Interviewer: The surface in question is a patch of strands and helices on a BrnT family toxin from Hyphomicrobiales, and the chain shown may be one domain of it. BrnT proteins are the toxin half of a bacterial toxin-antitoxin system. A minibinder of 67 residues covers the patch. These are the two starting sequences.

Target: MGQNATCSWHDEKREIVFRSRGIDFADLEAFFCDSQAIVRLDDRRDYGEQRFNMLAREFGVVLNITFTPRAGRYHLISARIANRKEREIYAEAKR
Starting binder: QPSGEWVRAGERSSNSAVEAVLAMMMSFRSSKSPAELRAIRARFRRRLRLADRTGRLRLLLRLAREQ

Predicted complex (target, then binder):
């Protein structure tokens, strides 16, 4: 289990996502500071816990971050670059 | 039925779990001083610069900027 002050994660998942996508879970705290972030319930499956997707932007990058609140931290499950439709949704939500 | 609809910061949601997460995120952000927010963002930018020197994150930044 890895963590910083804001987030936690499974270290094996951190490694997989970093290798495959170039996104390091340890770097994602700033995205939770985005006052324009939008969130939805991730209800695609019964995960046995509530999962959420967040669209947030930092340094020109919009990410789709999957997380669940846990023990005072955002437990990071996955992260990827937002696709075009998601970036459009995020941009329209900012207004 | 769960819609998966995106909810903006400052808006209400009929889903109580989404409301709770939005409240947590707002509280988290408002608990940070401007200096703390700058430090969090600077740390992210510094790590991007280090990753860029190894070439791993340069493609990601280029794609994001050209979207």
């Amino acid at each position: 289990m890895g963590q910083n002050a804001t987030c936690s994660w499974h270290d094996e998942k951190r490694e997989i996502v970093f290798r495959s996508r170039g996104i390091d879970f340890a770097d994602l705290e700033a995205f939770f500071c985005d006052s324009q972030a939008i969130v939805r319930l991730d209800d695609r499956r019964d995960y046995g816990e509530q999962r959420f997707n967040m669209l947030a932007r930092e340094f020109g990058v919009v990410l789709n971050i999957t997380f669940t609140p846990r023990a005072g931290r955002y437990h990071l499950i996955s992260a990827r670059i937002a696709n075009r439709k998601e970036r459009e949704i995020y941009a329209e939500a900012k207004r | 039925q769960p819609s998966g609809e995106w909810v903006r910061a400052g808006e209400r949601s009929s889903n109580s779990a989404v409301e709770a997460v939005l409240a947590m995120m707002m509280s988290f952000r408002s608990s940070k001083s401007p200096a703390e927010l700058r430090a969090i963002r600077a740390r992210f930018r510094r790590r991007l610069r280090l990753a860029d020197r190894t070439g791993r994150l340069r493609l990601l930044l280029r794609l994001a900027r050209e979207q």

What does the binder touch?

Designer: Three regions. Its N-terminal loop runs along the target strand holding Ile38, Val39 and Arg40, with the binder's Trp6 spread over that strand and its neighbours. Helix 1 lies over Phe52, Phe67, Pro69 and Tyr74. Helix 2 faces the target's Cys33, Phe59 and an acidic group: Asp27, Glu29 and Glu58. Helix 3 adds lighter contacts. Every structure and every outcome discussed here is a computer prediction; none has been measured.

Interviewer: The first trial is G4R, in the N-terminal loop. How does it compare with the parent sequence, here the starting binder?

Designer: It is level with the parent in the prediction, so the parent stays. Gly4 only grazes the target's Arg40 and Leu41, while Arg4 forms a salt bridge with the target's Asp43. The opposite charges suit each other, but perhaps a bridge at the edge of the interface adds little.

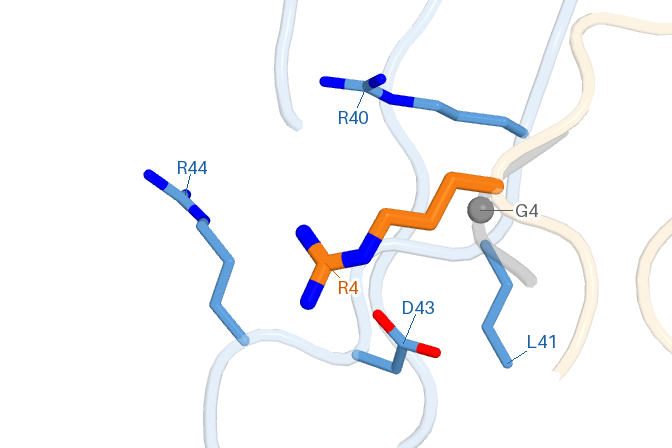
Close-up of G4R, with the old side chain gray, the new one orange and the target's Arg40, Leu41, Asp43 and Arg44 blue. Here and below, any dashes link polar atoms that lie close in one sampled model; the text counts only contacts that most of the models share.

Interviewer: Next, three substitutions to that same parent: N15D just before helix 1, M25L within it, and F44A on helix 2.

Designer: The predicted effect is neutral, and the parent is unchanged. Residue 15 grazes the target's Leu41 either way. Leu25 keeps Met54 and Tyr74 but exchanges Val39 for Phe32. Ala44 retains only Phe59, where Phe44 also reached Asp27, Ala30, Phe31 and Glu58. The contacts don't explain why so large a loss costs nothing, and the three effects can't be separated.

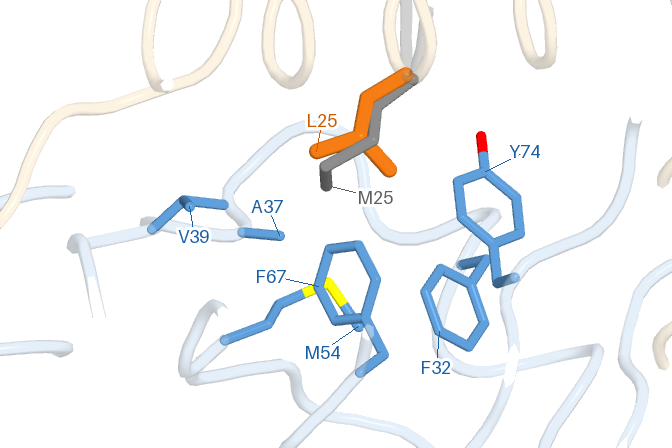
Close-up of M25L, with the target's Phe32, Ala37, Val39, Met54, Phe67 and Tyr74.

Interviewer: What about position 44 alone, as F44L?

Designer: Neither ahead nor behind by the score; the parent remains. Leu44 keeps the target's Asp27 and Phe59 and gives up Ala30, Phe31 and Glu58. Leucine is still greasy enough to sit against Phe59, which may be much of what this position needs.

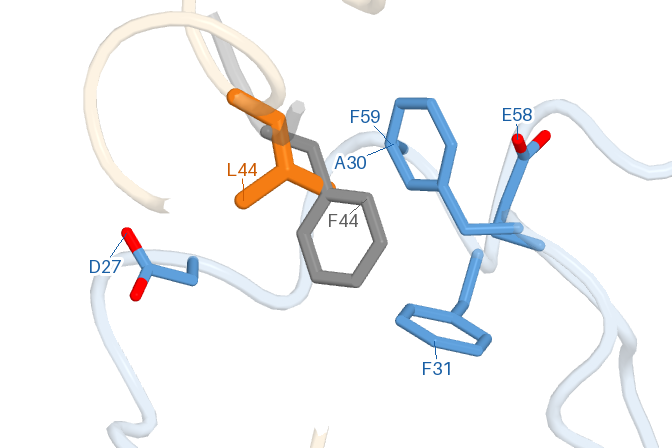
Close-up of F44L, with the target's Asp27, Ala30, Phe31, Glu58 and Phe59.

Interviewer: Another set of three: E5R in the loop, with V21M and F28Y on helix 1.

Designer: As a predicted binder it is about equal to the parent, which carries on. Residue 5 grazes the target's Val39 and Arg40 before and after. Met21 keeps all of Val21's partners: Phe52, Phe67 and Pro69. Tyr28 stays on Thr6, Phe32 and Tyr74, loses Cys33, and gains a hydrogen bond to Thr6. Tyrosine probably serves here because it keeps the aromatic ring.

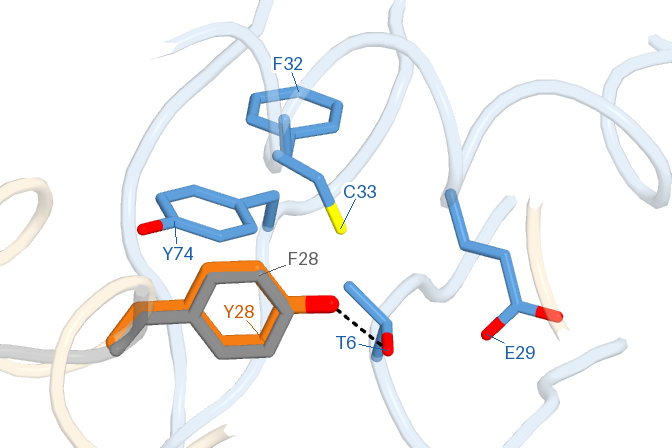
Close-up of F28Y, with the target's Thr6, Glu29, Phe32, Cys33 and Tyr74.

Interviewer: Then S3P, E5V and W6R, all in the N-terminal loop.

Designer: No clear difference in the prediction, so the parent holds. That is surprising, because Trp6 packs against seven target residues, among them Ile38, Val39, Met54 and Ile89, and Arg6 has no steady contact. Pro3 and Val5 have none either, and the loop's backbone hydrogen bond to Val39 goes too. Val18 picks up Val39 and Arg40, but the contacts don't really account for the even result.

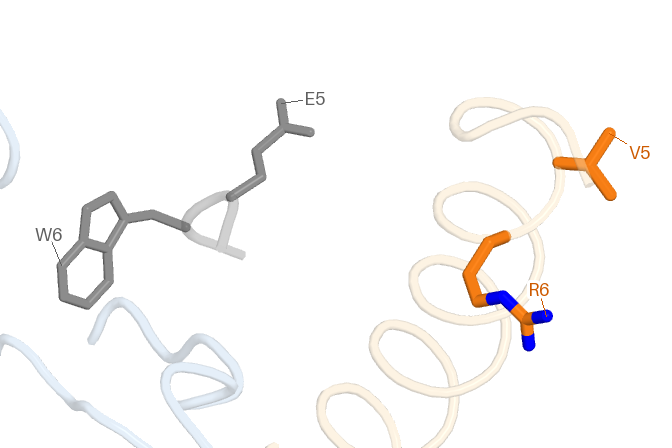
Close-up of W6R and E5V, with the old binder laid onto the new pose and no target residue near enough to be drawn.

Interviewer: On helix 2, R43N removes a positive charge. What happens?

Designer: The score barely moves, and the parent is kept. Arg43 forms a salt bridge with the target's Glu29; Asn43 is uncharged and has no steady contact. This bridge seems dispensable, perhaps because other arginines already face the acidic patch.

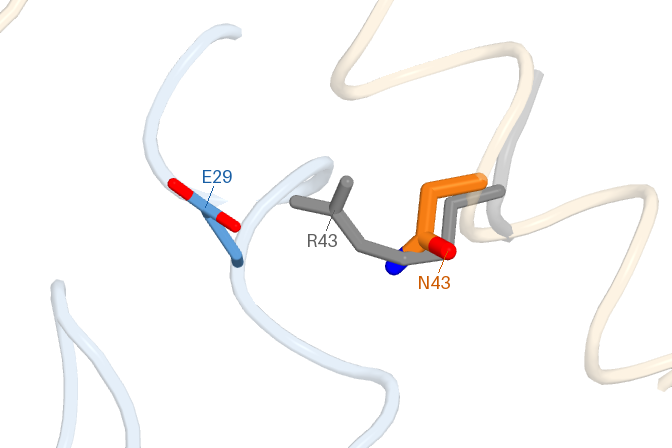
Close-up of R43N, with the target's Glu29.

Interviewer: Also on helix 2, L48F puts an aromatic ring in place of leucine.

Designer: It comes out ahead in the prediction and becomes the new parent sequence. Leu48 packs against the target's Phe59; Phe48 does so too and extends to Val61. The likely reason is size: a larger greasy side chain covers more of a greasy spot.

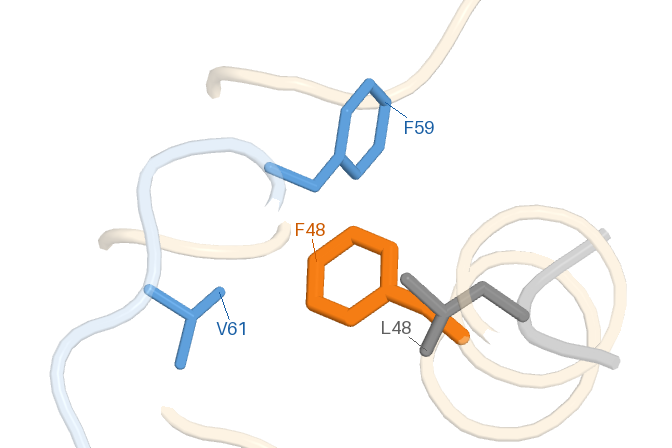
Close-up of L48F, with the target's Phe59 and Val61.

Interviewer: With Phe48 in the parent, W6R is tried again, this time alone.

Designer: It is inferior by the score, and the Phe48 parent stays. Arg6 holds on to the target's Ile38, Arg40 and Ile89 but gives up Val39, Asn53, Met54 and Leu55. It also brings a positive charge close to Arg40, which probably hurts. The earlier trio containing W6R came out even, so the size of this penalty is uncertain.

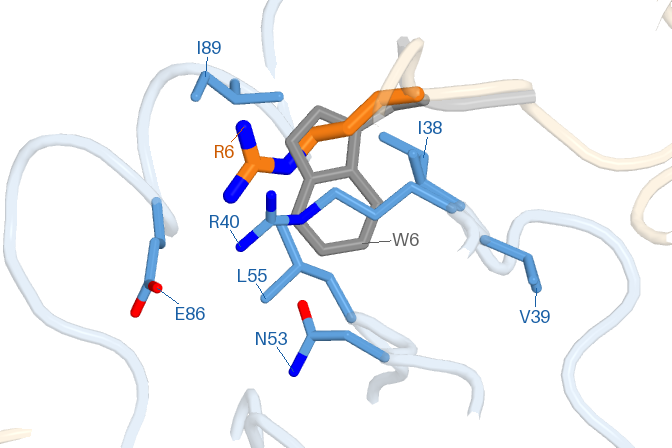
Close-up of W6R, with the target's Ile38, Val39, Arg40, Asn53, Leu55, Glu86 and Ile89.

Interviewer: Three together on the same parent: A9V in the loop, L37I on helix 2 and L63Y on helix 3.

Designer: A better predicted binder, and all three are carried into the parent sequence. Val9 keeps the backbone hydrogen bonding with the target's Ala37 and now packs against it as well. Ile37 stays on Cys33, as Leu37 did, and Tyr63 just grazes Ile81. Val9's added greasy contact may help, but nothing here shows which substitution matters.

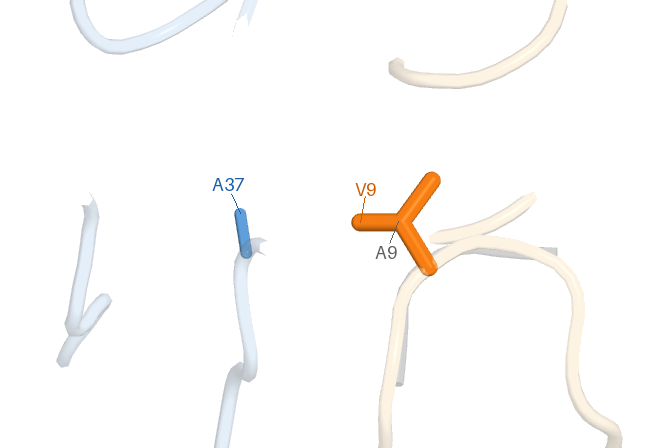
Close-up of A9V, with the target's Ala37.

Interviewer: From that parent, M25R on helix 1 is combined with L60F and Y63F on helix 3.

Designer: The predicted effect is negative, so the parent stands. Arg25 gains hydrogen bonds to the backbone of the target's Phe32 and Asp34, yet loses Val39. Phe60 trades Leu60's packing on Ile23 for a light touch on Val61, and Phe63 has no steady contact. A charge in greasy surroundings may be part of the cost, though the three aren't separated.

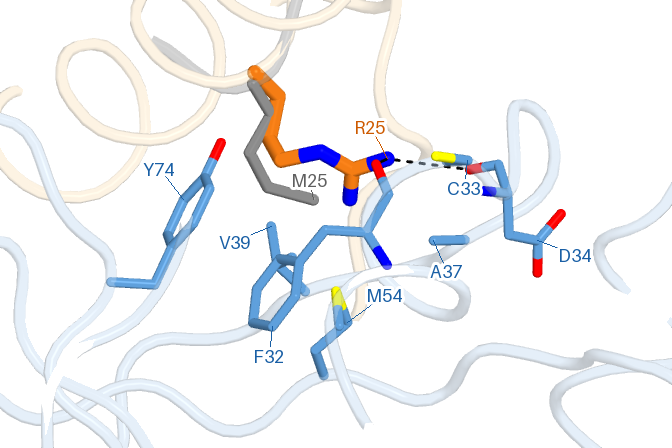
Close-up of M25R, with the target's Phe32, Cys33, Asp34, Ala37, Val39, Met54 and Tyr74.

Interviewer: R41L, on helix 2, replaces a charged side chain with a greasy one.

Designer: This one falls behind in the prediction, and the parent is retained. Arg41 forms a salt bridge with the target's Glu58, while Leu41 packs on Ala30 instead. The binder's Arg45 loses its own bridge to Glu58 as well. Leaving that acid without a partner is the probable cost.

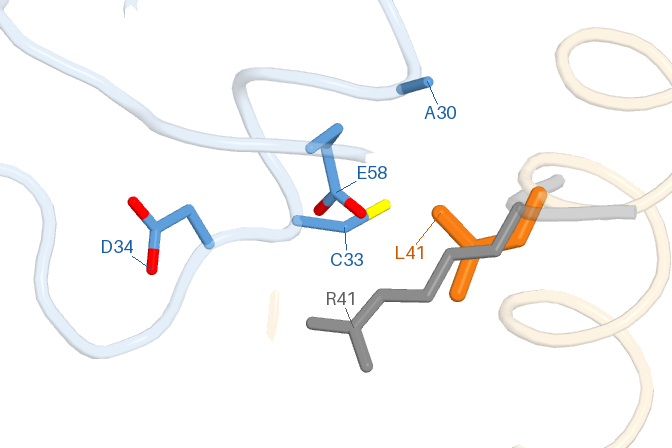
Close-up of R41L, with the target's Ala30, Cys33, Asp34 and Glu58.

Interviewer: Position 37 again, now as I37W.

Designer: Far inferior by the score; Ile37 stays. Trp37 still packs on the target's Cys33, but the binder's Phe28 and Ile40 both lose that residue, and Arg45 loses Glu58. Tryptophan is probably too bulky for a spot that accepts leucine or isoleucine.

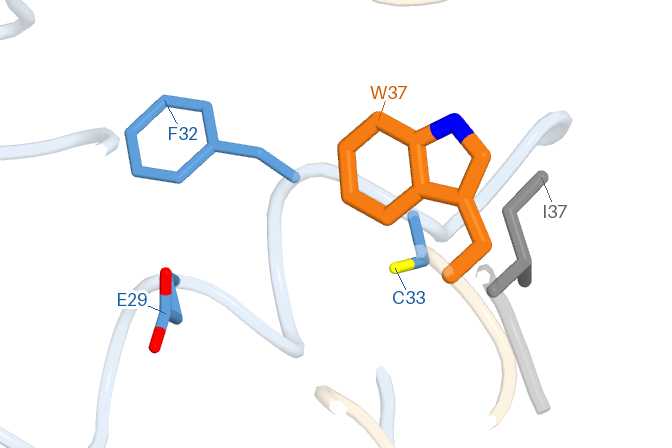
Close-up of I37W, with the target's Glu29, Phe32 and Cys33.

Interviewer: Next come V21I on helix 1, R41M on helix 2 and A64M on helix 3, made together.

Designer: A poorer predicted binder, so nothing is carried forward. Ile21 keeps the target's Phe52, Phe67 and Pro69, and Met64 gains Val61. Met41 packs on Ala30, Cys33 and Glu58 but can't form the salt bridge. Losing that charge is a plausible cause, in line with R41L, but the trio doesn't prove it.

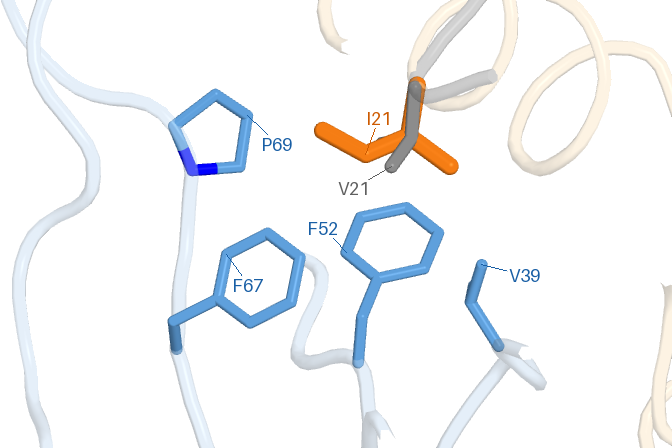
Close-up of V21I, with the target's Val39, Phe52, Phe67 and Pro69.

Interviewer: In the N-terminal loop, R8S shortens a long charged side chain.

Designer: It ranks alongside the parent, which is kept. Arg8 hydrogen-bonds to the target's Gln36 and packs on Gln36 and Ile38. Ser8 only brushes Ala37, Ile38 and Ala93. Those polar contacts appear to contribute little, perhaps because they sit at the rim.

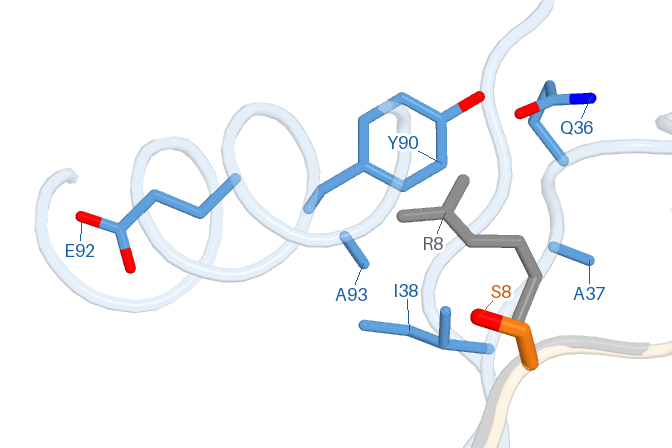
Close-up of R8S, with the target's Gln36, Ala37, Ile38, Tyr90, Glu92 and Ala93.

Interviewer: And L22H, on helix 1?

Designer: The prediction puts it behind, and Leu22 remains. Either side chain only grazes the target's Val39, so the contacts explain little. Histidine is more polar than leucine, which may suit this greasy neighbourhood less.

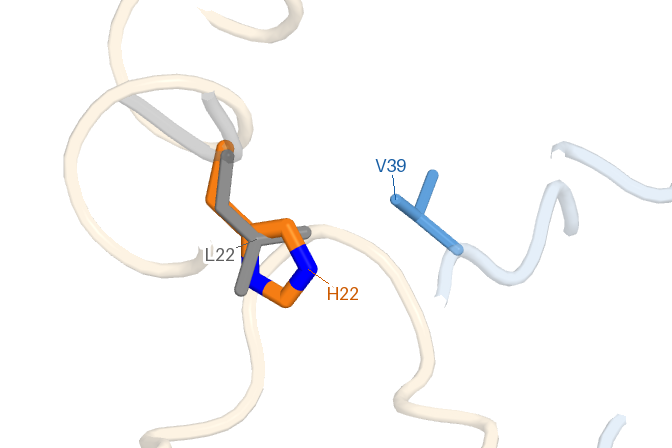
Close-up of L22H, with the target's Val39.

Interviewer: At the binder's last residue, Q67H.

Designer: No real change is predicted, and the parent continues. Gln67 packs on the target's Asn83, whereas His67 lightly touches Arg84. A chain end with so few contacts probably has little influence.

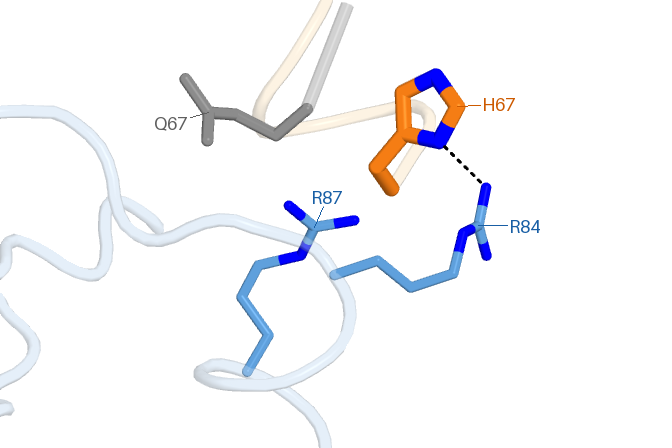
Close-up of Q67H, with the old binder laid onto the new pose and the target's Arg84 and Arg87.

Interviewer: Position 8 once more, with the charge kept: R8K.

Designer: Again a tie by the score, so Arg8 stays. Lys8 still hydrogen-bonds to the target's Gln36 and packs on Gln36 and Ile38, and it adds contacts with Ala93. With serine also level, this position looks tolerant.

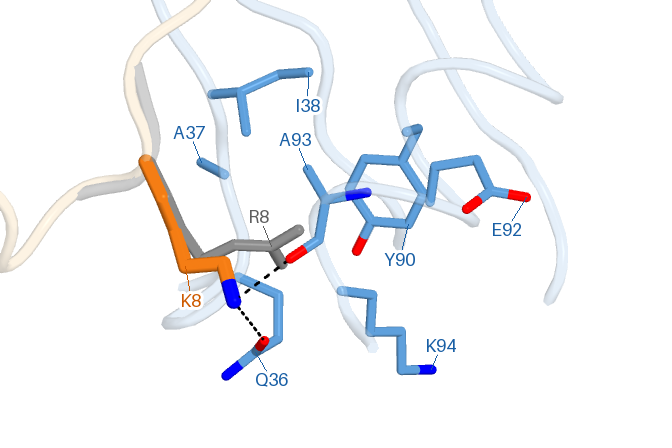
Close-up of R8K, with the target's Gln36, Ala37, Ile38, Tyr90, Glu92, Ala93 and Lys94.

Interviewer: Now M25T and F28L on helix 1, with K32I in the loop that follows.

Designer: It comes out far behind in the prediction, and the parent is untouched. Thr25 hydrogen-bonds to the target's Tyr74 but loses Val39. Leu28 keeps Tyr74 alone, without Thr6, Phe32 and Cys33, and Ile32 merely grazes Thr6. The whole binder also shifts its pose. Loss of greasy and aromatic surface on helix 1 may be to blame, but the shares can't be divided.

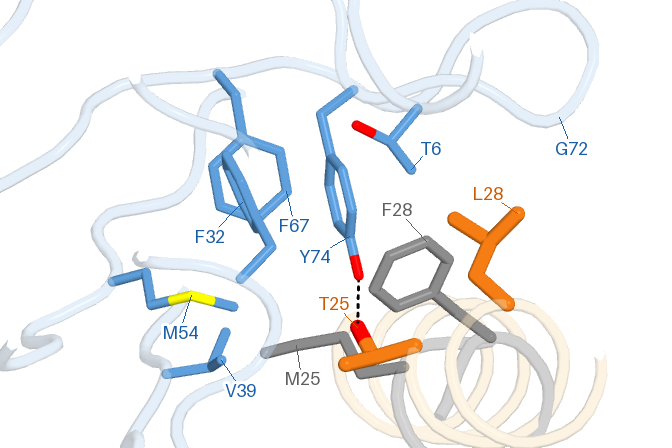
Close-up of F28L and M25T, with the target's Thr6, Phe32, Val39, Met54, Phe67, Gly72 and Tyr74.

Interviewer: And M25K on helix 1, with F48L on helix 2 and R56K on helix 3?

Designer: Much the poorer predicted binder, so the parent stays. Lys25 hydrogen-bonds to the backbone of the target's Phe32 and Asp34, much as Arg25 did, and loses Val39. Leu48 still packs on Phe59, and Lys56 drops Arg56's contact with Phe18. A charge at position 25 may again be costly, but F48L also undoes an earlier gain, so the blame is shared.

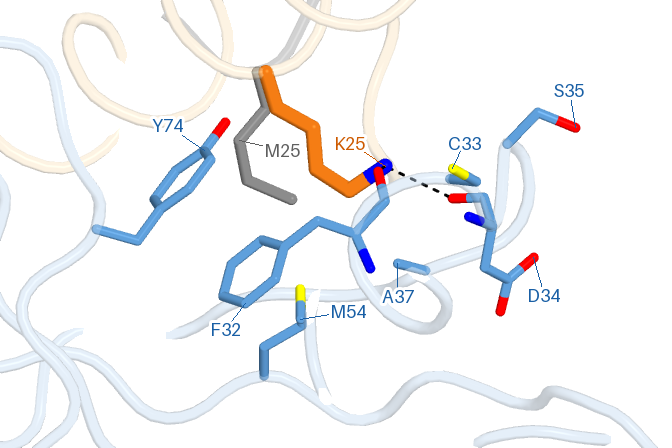
Close-up of M25K, with the target's Phe32, Cys33, Asp34, Ser35, Ala37, Met54 and Tyr74.

Interviewer: Which sequence is the overall best?

Designer: The parent carrying L48F, A9V, L37I and L63Y. It is far superior to the starting binder by the score, and its interface is predicted with confidence.

Final binder: QPSGEWVRVGERSSNSAVEAVLAMMMSFRSSKSPAEIRAIRARFRRRFRLADRTGRLRLLLRYAREQ

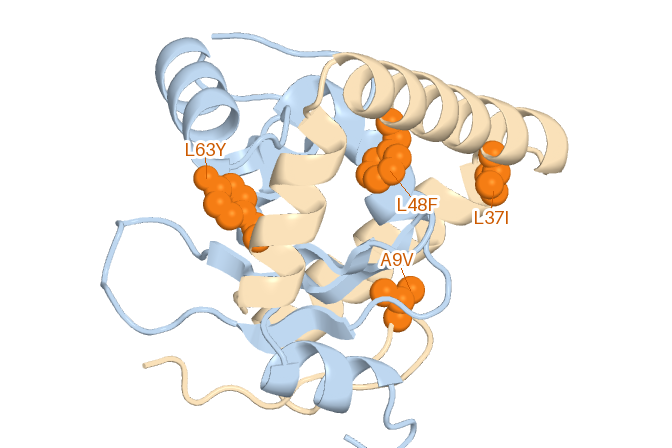
The whole final complex, with the target pale blue, the binder pale orange and the side chains that differ from the start shown as orange spheres.

Interviewer: What does this target want from a binder?

Designer: The predictions favor greasy and aromatic side chains over its strands, with positive charge beside its acids. In the loop, they favor tryptophan at 6, over Ile38, Val39 and Met54, although one mixed trial without it came out even. Valine at 9 fits against Ala37, but its own share of the gain is unknown.

On helix 1, a greasy residue at 25 looks preferable: arginine, lysine and threonine all appear in losing sets, though never alone. An aromatic at 28 seems sensible, with the same doubt. Leucine at 22 is favored over histidine.

On helix 2, position 37 wants a mid-sized greasy side chain, not tryptophan. Position 41 wants arginine to pair with Glu58, and phenylalanine at 48 covers Phe59 better than leucine. Position 44 tolerates leucine.

Not every contact earns its place. Changes at 4, 8, 43 and 67 leave the prediction about level, even where a salt bridge or hydrogen bond comes or goes. What to avoid is giving up greasy cover at the centre for polar contacts, or leaving Glu58 unpaired.